Nanobody variants against a molybdopterin synthase sulfur carrier subunit

A glycine at the very end of the chain is the signature residue of our target, a bacterial molybdopterin synthase sulfur carrier subunit. That glycine lies at one edge of the site considered here, which extends across several strands, their neighboring loops and part of a helix.

Target sequence: MINQEITPGFITVEFLGIPKLKAGVPFCKAPAGSLSSIINNLKNRFPKLSQEFLPSPSGKSHVLYSLNGDYFLNDPDTILLDGQQLLIISADAGG

Starting nanobody sequence: EVQLVESGGGLVQPGRSLTLSCAASGFTVSRVEMTWYRQAPGKQRELVAFIFRRITSYADSVKGRFTISRDNAKNSIYLQMNSLRPEDTALYYCAADLSSYDYDLPYYEYWGQGTQVTVSS

Modelled complex:
């Protein structure tokens, strides 16, 4: 019998600037997976942030996504793995 | 004591270049999110560019013309402004969000006094 164990994975989500203010916490954990699935998880948990994930009238998101602060993520199908860090940064000027 | 001092502003003709400098003290620029803002008379302050770790971002109005950079040895950030236009006329501010490094701090931006850039048409 072949037995495969699947270990649940988690990422750390870090909020910077206005997203940090709206989330009310500096970071949280989320299940690893696609960027879109992580965003959906965050929308459900942080109602004050949900508007920031919608495109602006100019077609741009109010936030930027970065893997570890190393580069930006633009593809919602990008898979984030256990132990990775997702930064959520304001794309617009703060107050 | 946190201090930010901008310099390098001036009066320039359209199409010319300027380099703004922001010297920081009381913290290490490489560790925190650093931002250039600008504010023209009668307008709201707008983000021009930021740098944090290995990422940079720019307002659409300046992409391809402005470049933010950091010199860790001088504990400074810079804004290279090329192909200047009259609409770039503004008071330019450097800002720092120390909460981007110290998670126990609330979100708050420290500001400099600003340096004036005037682009005469």
């Amino acid at each position: 019998m072949i037995n495969q164990e699947i270990t649940p994975g988690f990422i750390t989500v870090e909020f910077l600037g206005i997203p940090k203010l709206k989330a009310g916490v500096p970071f949280c954990k989320a299940p690893a997976g696609s960027l879109s699935s992580i965003i959906n998880n965050l929308k459900n948990r942080f109602p004050k942030l949900s508007q920031e994930f919608l495109p602006s009238p100019s077609g741009k998101s109010h936030v930027l996504y970065s893997l570890n602060g190393d580069y930006f993520l633009n593809d919602p199908d990008t898979i984030l793995l256990d132990g990775q860090q997702l930064l959520i940064i304001s794309a617009d000027a703060g107050g | 004591e946190v201090q930010l001092v901008e310099s390098g502003g001036g009066l320039v003709q359209p199409g010319r270049s300027l380099t703004l400098s922001c010297a920081a003290s009381g913290f290490t620029v490489s560790r925190v999110e650093m931002t250039w803002y600008r504010q023209a008379p009668g307008k709201q302050r707008e983000l021009v560019a930021f740098i944090f770790r290995r990422i940079t971002s720019y307002a659409d109005s300046v992409k391809g013309r402005f470049t933010i950079s950091r010199d860790n040895a001088k504990n400074s950030i810079y804004l290279q402004m090329n192909s200047l236009r009259p609409e770039d006329t503004a008071l330019y501010y450097c800002a720092a969000d120390l909460s981007s490094y110290d998670y126990d701090l609330p979100y708050y931006e420290y500001w400099g006094q600003g340096t004036q850039v005037t682009v005469s048409s």

Every structure and outcome below reflects a computed view of the interface, and none comes from a laboratory measurement.

At the start, the binder's framework meets the target's tail at A93 and G95. Of the binder's three variable loops, CDR2 lies across the strands, while CDR3 reaches the stretch from target E14 to F27. Each mutant is made from the baseline, meaning the best design so far, and compared with it. All mutations are in the binder.

Mutant 1. Y103N replaces a CDR3 tyrosine that hydrogen-bonds to target E14 and rests against target E14, P26 and F27. This mutant is predicted to perform worse than the baseline. It cannot be placed reliably on the target, so its contacts are unknown. Asparagine can form hydrogen bonds, but probably lacks the reach and broad surface of the tyrosine ring.

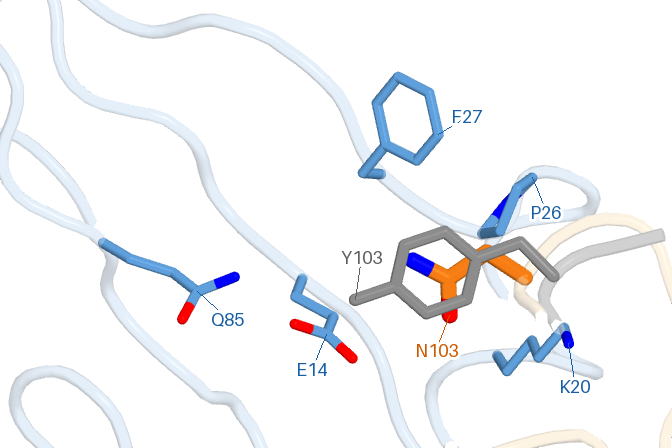
Y103N is laid onto the baseline pose near target E14, P26 and F27, with the old side chain gray, the new one orange and target residues blue. Only one of the repeated predictions is pictured each time, with dashes for its possible hydrogen bonds; only those that persist from model to model count as bonds in the text.

Mutant 2. F52T changes a CDR2 phenylalanine that sits against target L16 and L87. Following this mutation, the binder is expected to bind more weakly. No dependable pose emerges, but a small, partly polar threonine would plausibly leave the two leucines less well covered.

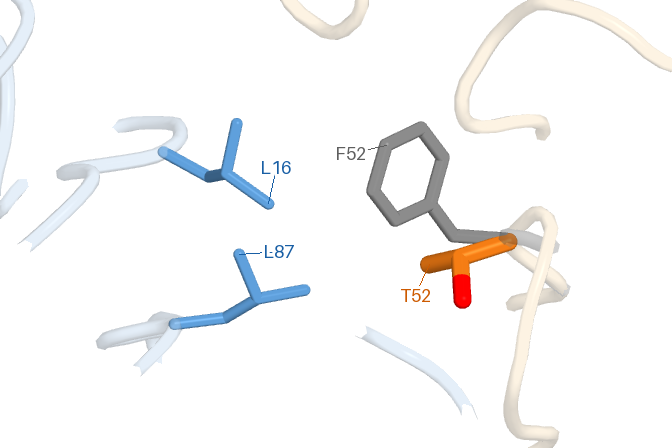
F52T is overlaid on the baseline pose beside target L16 and L87.

Mutant 3. R53L alters a CDR2 arginine that forms a salt bridge with target E14, hydrogen-bonds to target Q85 and leans on target G69. The mutation is likely a setback. The new geometry is uncertain, although leucine's side chain has neither the charge nor the hydrogen-bond donors to keep those polar interactions, which may explain the result.

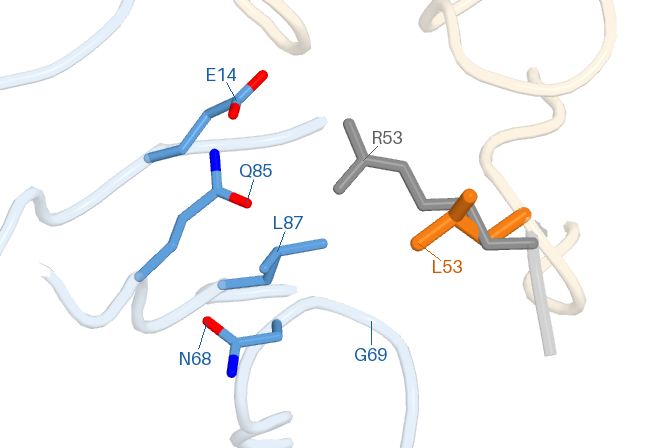
R53L is shown with target E14, G69 and Q85.

Mutant 4. R53G removes the side chain of the same arginine, the partner of target E14, G69 and Q85. Against the target, this mutant is computed to do worse than the baseline. Its placement is again unresolved. Since neither leucine nor glycine substitutes, the missing charged group is a likelier cause than size alone.

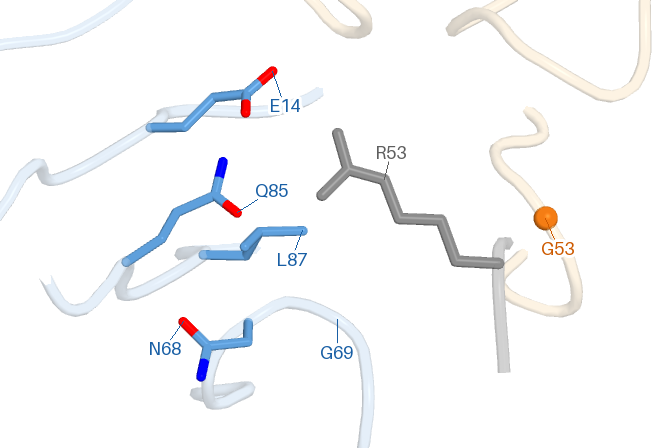
R53G appears near target E14, G69 and Q85.

Mutant 5. L105E swaps a CDR3 leucine whose backbone hydrogen-bonds to target K20. After the swap, predicted binding is weaker, so the starting design remains the baseline. There is no trustworthy pose to inspect. A glutamate near a lysine can look attractive, but the original bond uses the binder's main chain, and leucine may help hold the loop in a suitable shape.

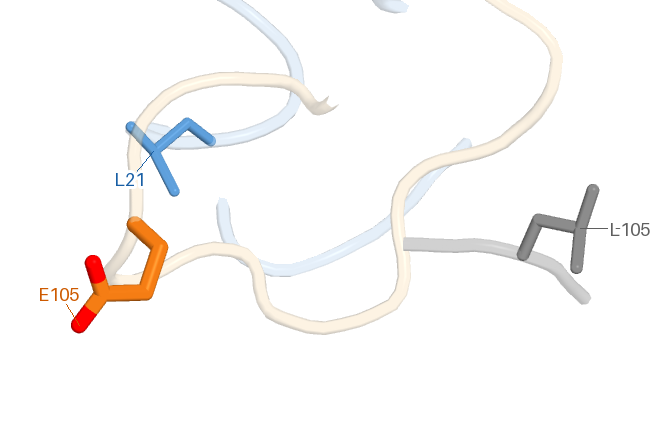
L105E is superimposed on the baseline pose next to target L21.

Mutant 6. E109L changes a CDR3 glutamate that has no consistent contact with the target. It is likely an improvement, and L109 joins the baseline. The leucine makes no lasting contact either, so the contacts do not explain the gain. An indirect effect on loop shape or overall charge is possible.

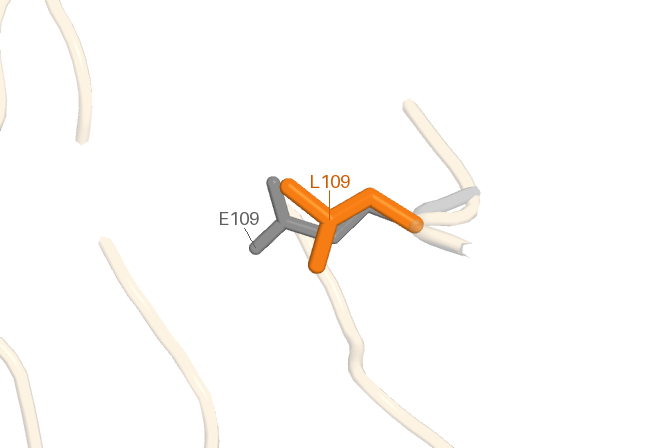
E109L is shown with no target residue close enough to draw.

Mutant 7. Y103I returns to the CDR3 tyrosine that hydrogen-bonds to target E14 and covers target P26 and F27. This mutant is predicted to perform far worse than the baseline. Its position on the target is unclear. Isoleucine offers hydrophobicity and asparagine offers polarity, yet neither suffices, suggesting that this spot favors tyrosine's combination of a flat ring and a hydroxyl.

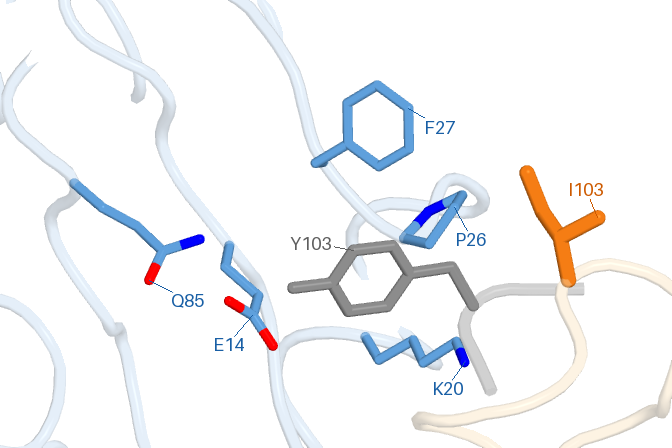
Y103I is laid onto the baseline pose near target E14, P26 and F27.

Mutant 8. R53H replaces the CDR2 arginine, which in the present baseline pairs with target E14 and touches target G69. With histidine there, the binder is expected to bind much more weakly. No clear arrangement is found. Histidine is shorter and mostly uncharged at neutral pH, so, like leucine and glycine, it probably cannot maintain the salt bridge.

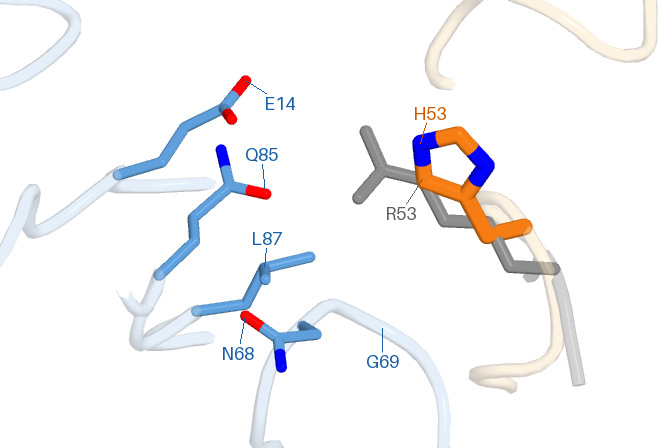
R53H is drawn with target E14, N68, G69 and Q85.

Mutant 9. S57H enlarges a CDR2 serine that only grazes target L64 and F72. The prediction is an improvement, and H57 is carried forward alongside L109. The histidine settles against target L64. Its ring presumably spans a gap that serine is too small to fill.

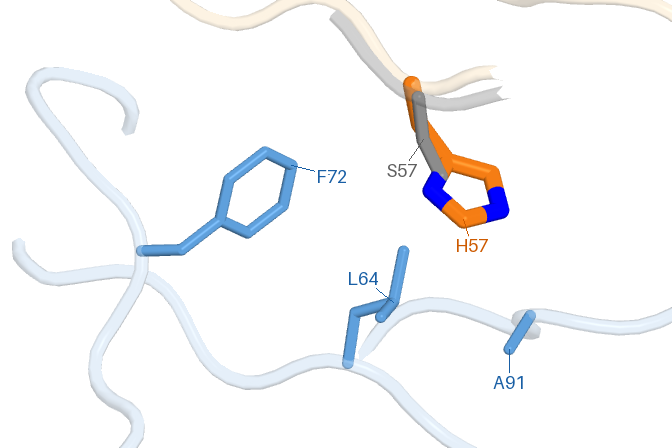
S57H is shown beside target L64, F72 and A91.

Mutant 10. L105W puts tryptophan at the CDR3 position whose backbone bonds to target K20. The mutant is modelled as performing worse than the baseline. The backbone bond survives and the large ring adds no contact, so the contacts leave the decline unexplained. Taken with L105E, this hints that a medium-sized nonpolar side chain suits the loop.

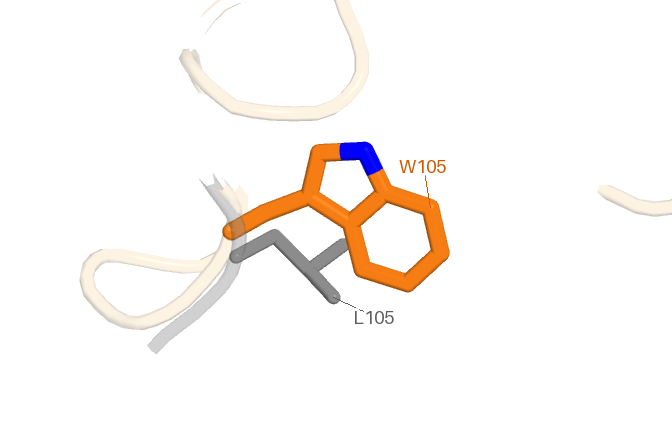
L105W is shown with no target residue near enough to include.

Mutant 11. I55R changes a CDR2 isoleucine that lies along target G69, D70, Y71 and F72. Following this mutation, computed binding is much weaker. The complex has no reliable pose. Although target D70 offers a possible charge partner, a long, charged arginine probably fits poorly where a compact hydrophobic group lies against the strand.

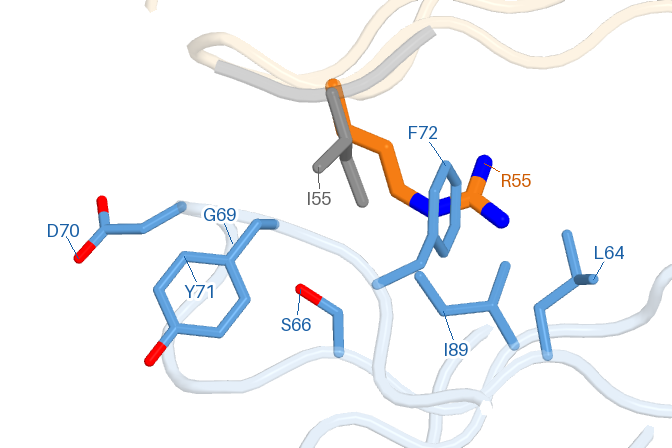
I55R is overlaid on the baseline pose near target G69, D70, Y71 and F72.

Mutant 12. H57V exchanges the CDR2 histidine resting on target L64 for valine. This is likely a large setback. Where the mutant sits is uncertain, but valine branches close to the backbone and may not reach as the ring does. Hydrophobicity alone appears insufficient, even opposite a leucine.

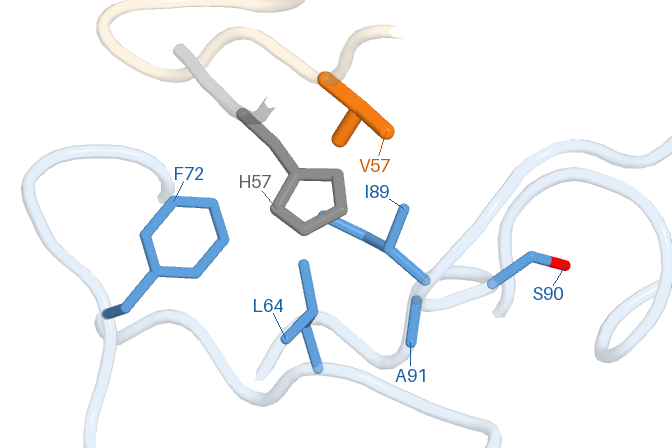
H57V appears with target L64, F72, I89 and A91.

Mutant 13. S99Y replaces a CDR3 serine that, in this baseline, just brushes target K20. Against the target, the mutant is predicted to fare far worse than the baseline. The tyrosine lies against target K20 and P26, binder D97 gains a hydrogen bond to the backbone of target G17, and binder Y107 meets target K20. However, the backbone bond from binder L105 to target K20 disappears. The bulky ring may push CDR3 into a less favorable arrangement, showing why added contacts need not mean a better interface.

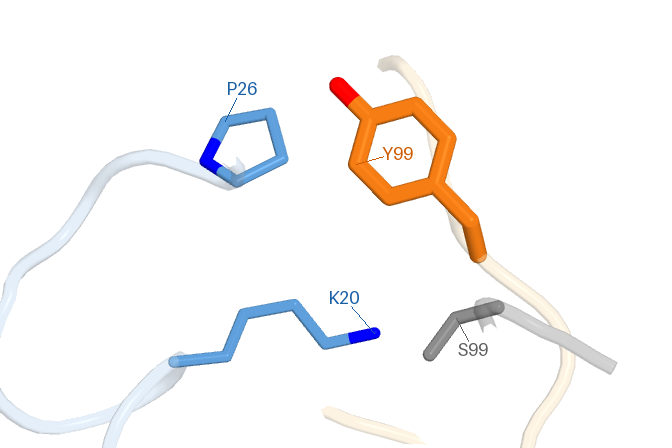
S99Y is shown next to target K20 and P26.

Mutant 14. E33L changes a CDR1 glutamate in marginal contact with target L16 and I89. Following this mutation, the binder is expected to bind more strongly, and L33 enters the baseline. The leucine nestles against target L16, while binder H57 gains a hydrogen bond to the backbone of target A91. A likely reason is that leucine matches this hydrophobic surface and avoids the cost of stripping water from an unpaired charge.

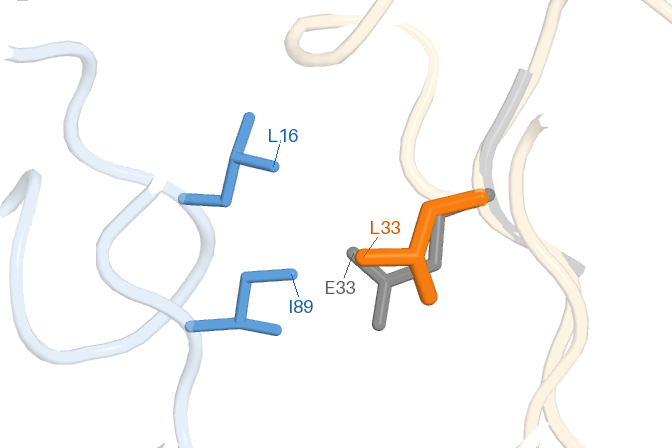
E33L is drawn beside target L16 and I89.

Mutant 15. H57Y replaces the CDR2 histidine, which now both touches target L64 and bonds to the backbone of target A91. It is likely a wash, and the baseline keeps histidine. Tyrosine retains the L64 contact without the hydrogen bond. Binder L33 also loses contact with target L16, and binder L47 with target A93. The even outcome suggests that a ring against L64 matters more than that particular bond.

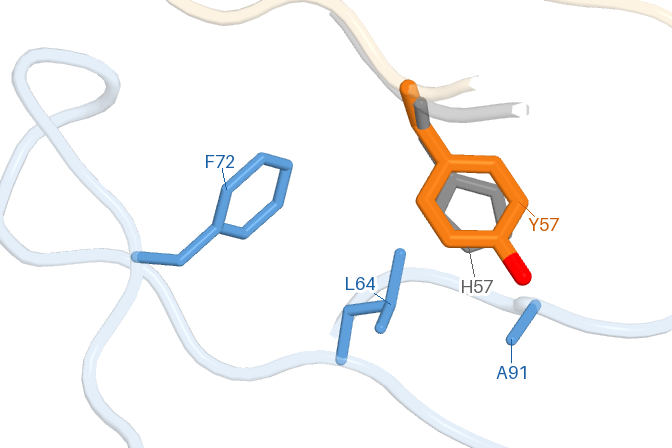
H57Y is shown with target L64, F72 and A91.

Mutant 16. H57D puts aspartate in place of that same histidine, the partner of target L64 and A91. This mutant is computed to perform far worse than the baseline. Aspartate still touches L64 but makes no bond to A91. Binder S99 gains a backbone hydrogen bond to target K20, while binder L33 parts from target L16 and binder L47 from target D92. Since tyrosine also gives up the A91 bond at no evident cost, the likelier problem is a short, negatively charged group against a hydrophobic residue.

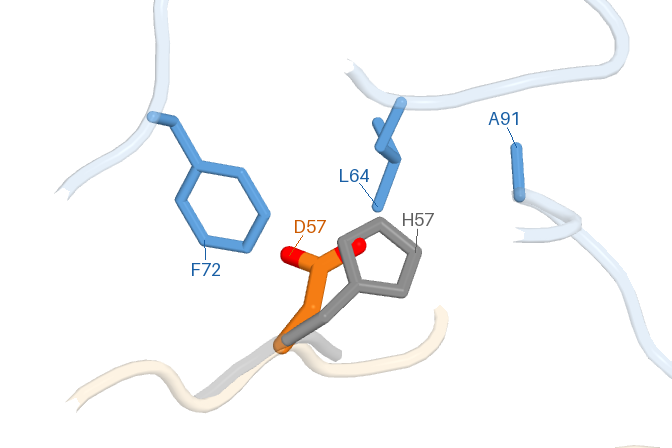
H57D appears beside target L64, F72 and A91.

The best design overall is mutant 14, which combines E33L, S57H and E109L. It is predicted to be far better than the start, and its modelled interface carries moderate confidence.

Final nanobody sequence: EVQLVESGGGLVQPGRSLTLSCAASGFTVSRVLMTWYRQAPGKQRELVAFIFRRITHYADSVKGRFTISRDNAKNSIYLQMNSLRPEDTALYYCAADLSSYDYDLPYYLYWGQGTQVTVSS

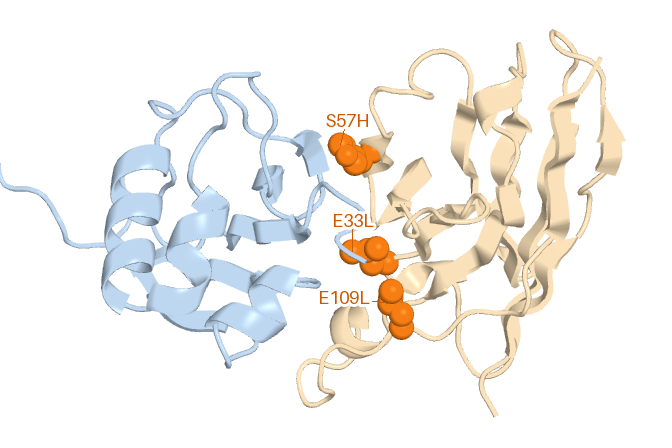
The whole final complex is shown with the target pale blue, the binder pale orange and the side chains that differ from the start as orange spheres.

The predictions favor a binder that covers the target's hydrophobic strands with well-fitted side chains. That means L33 and aromatic F52 over target L16, compact I55 along target Y71 and F72, and a histidine or tyrosine ring at position 57 against target L64. Beside this patch, target E14 is best served by the long, positive side chain of binder R53 and the hydroxyl-bearing ring of binder Y103. Binder Y37, L47, F50, R54 and Y107 also contact the target, though no mutant tests them.

In CDR3, the predictions favor small S99, leucine at 105 with its backbone bond to target K20, and leucine over glutamate at 109, away from direct contact. They argue against charged side chains at binder positions 33, 55, 57 and 105, at least those tried, and against bulky rings at 99 and 105. They also disfavor shortening R53 or giving up the rings at 52, 57 and 103.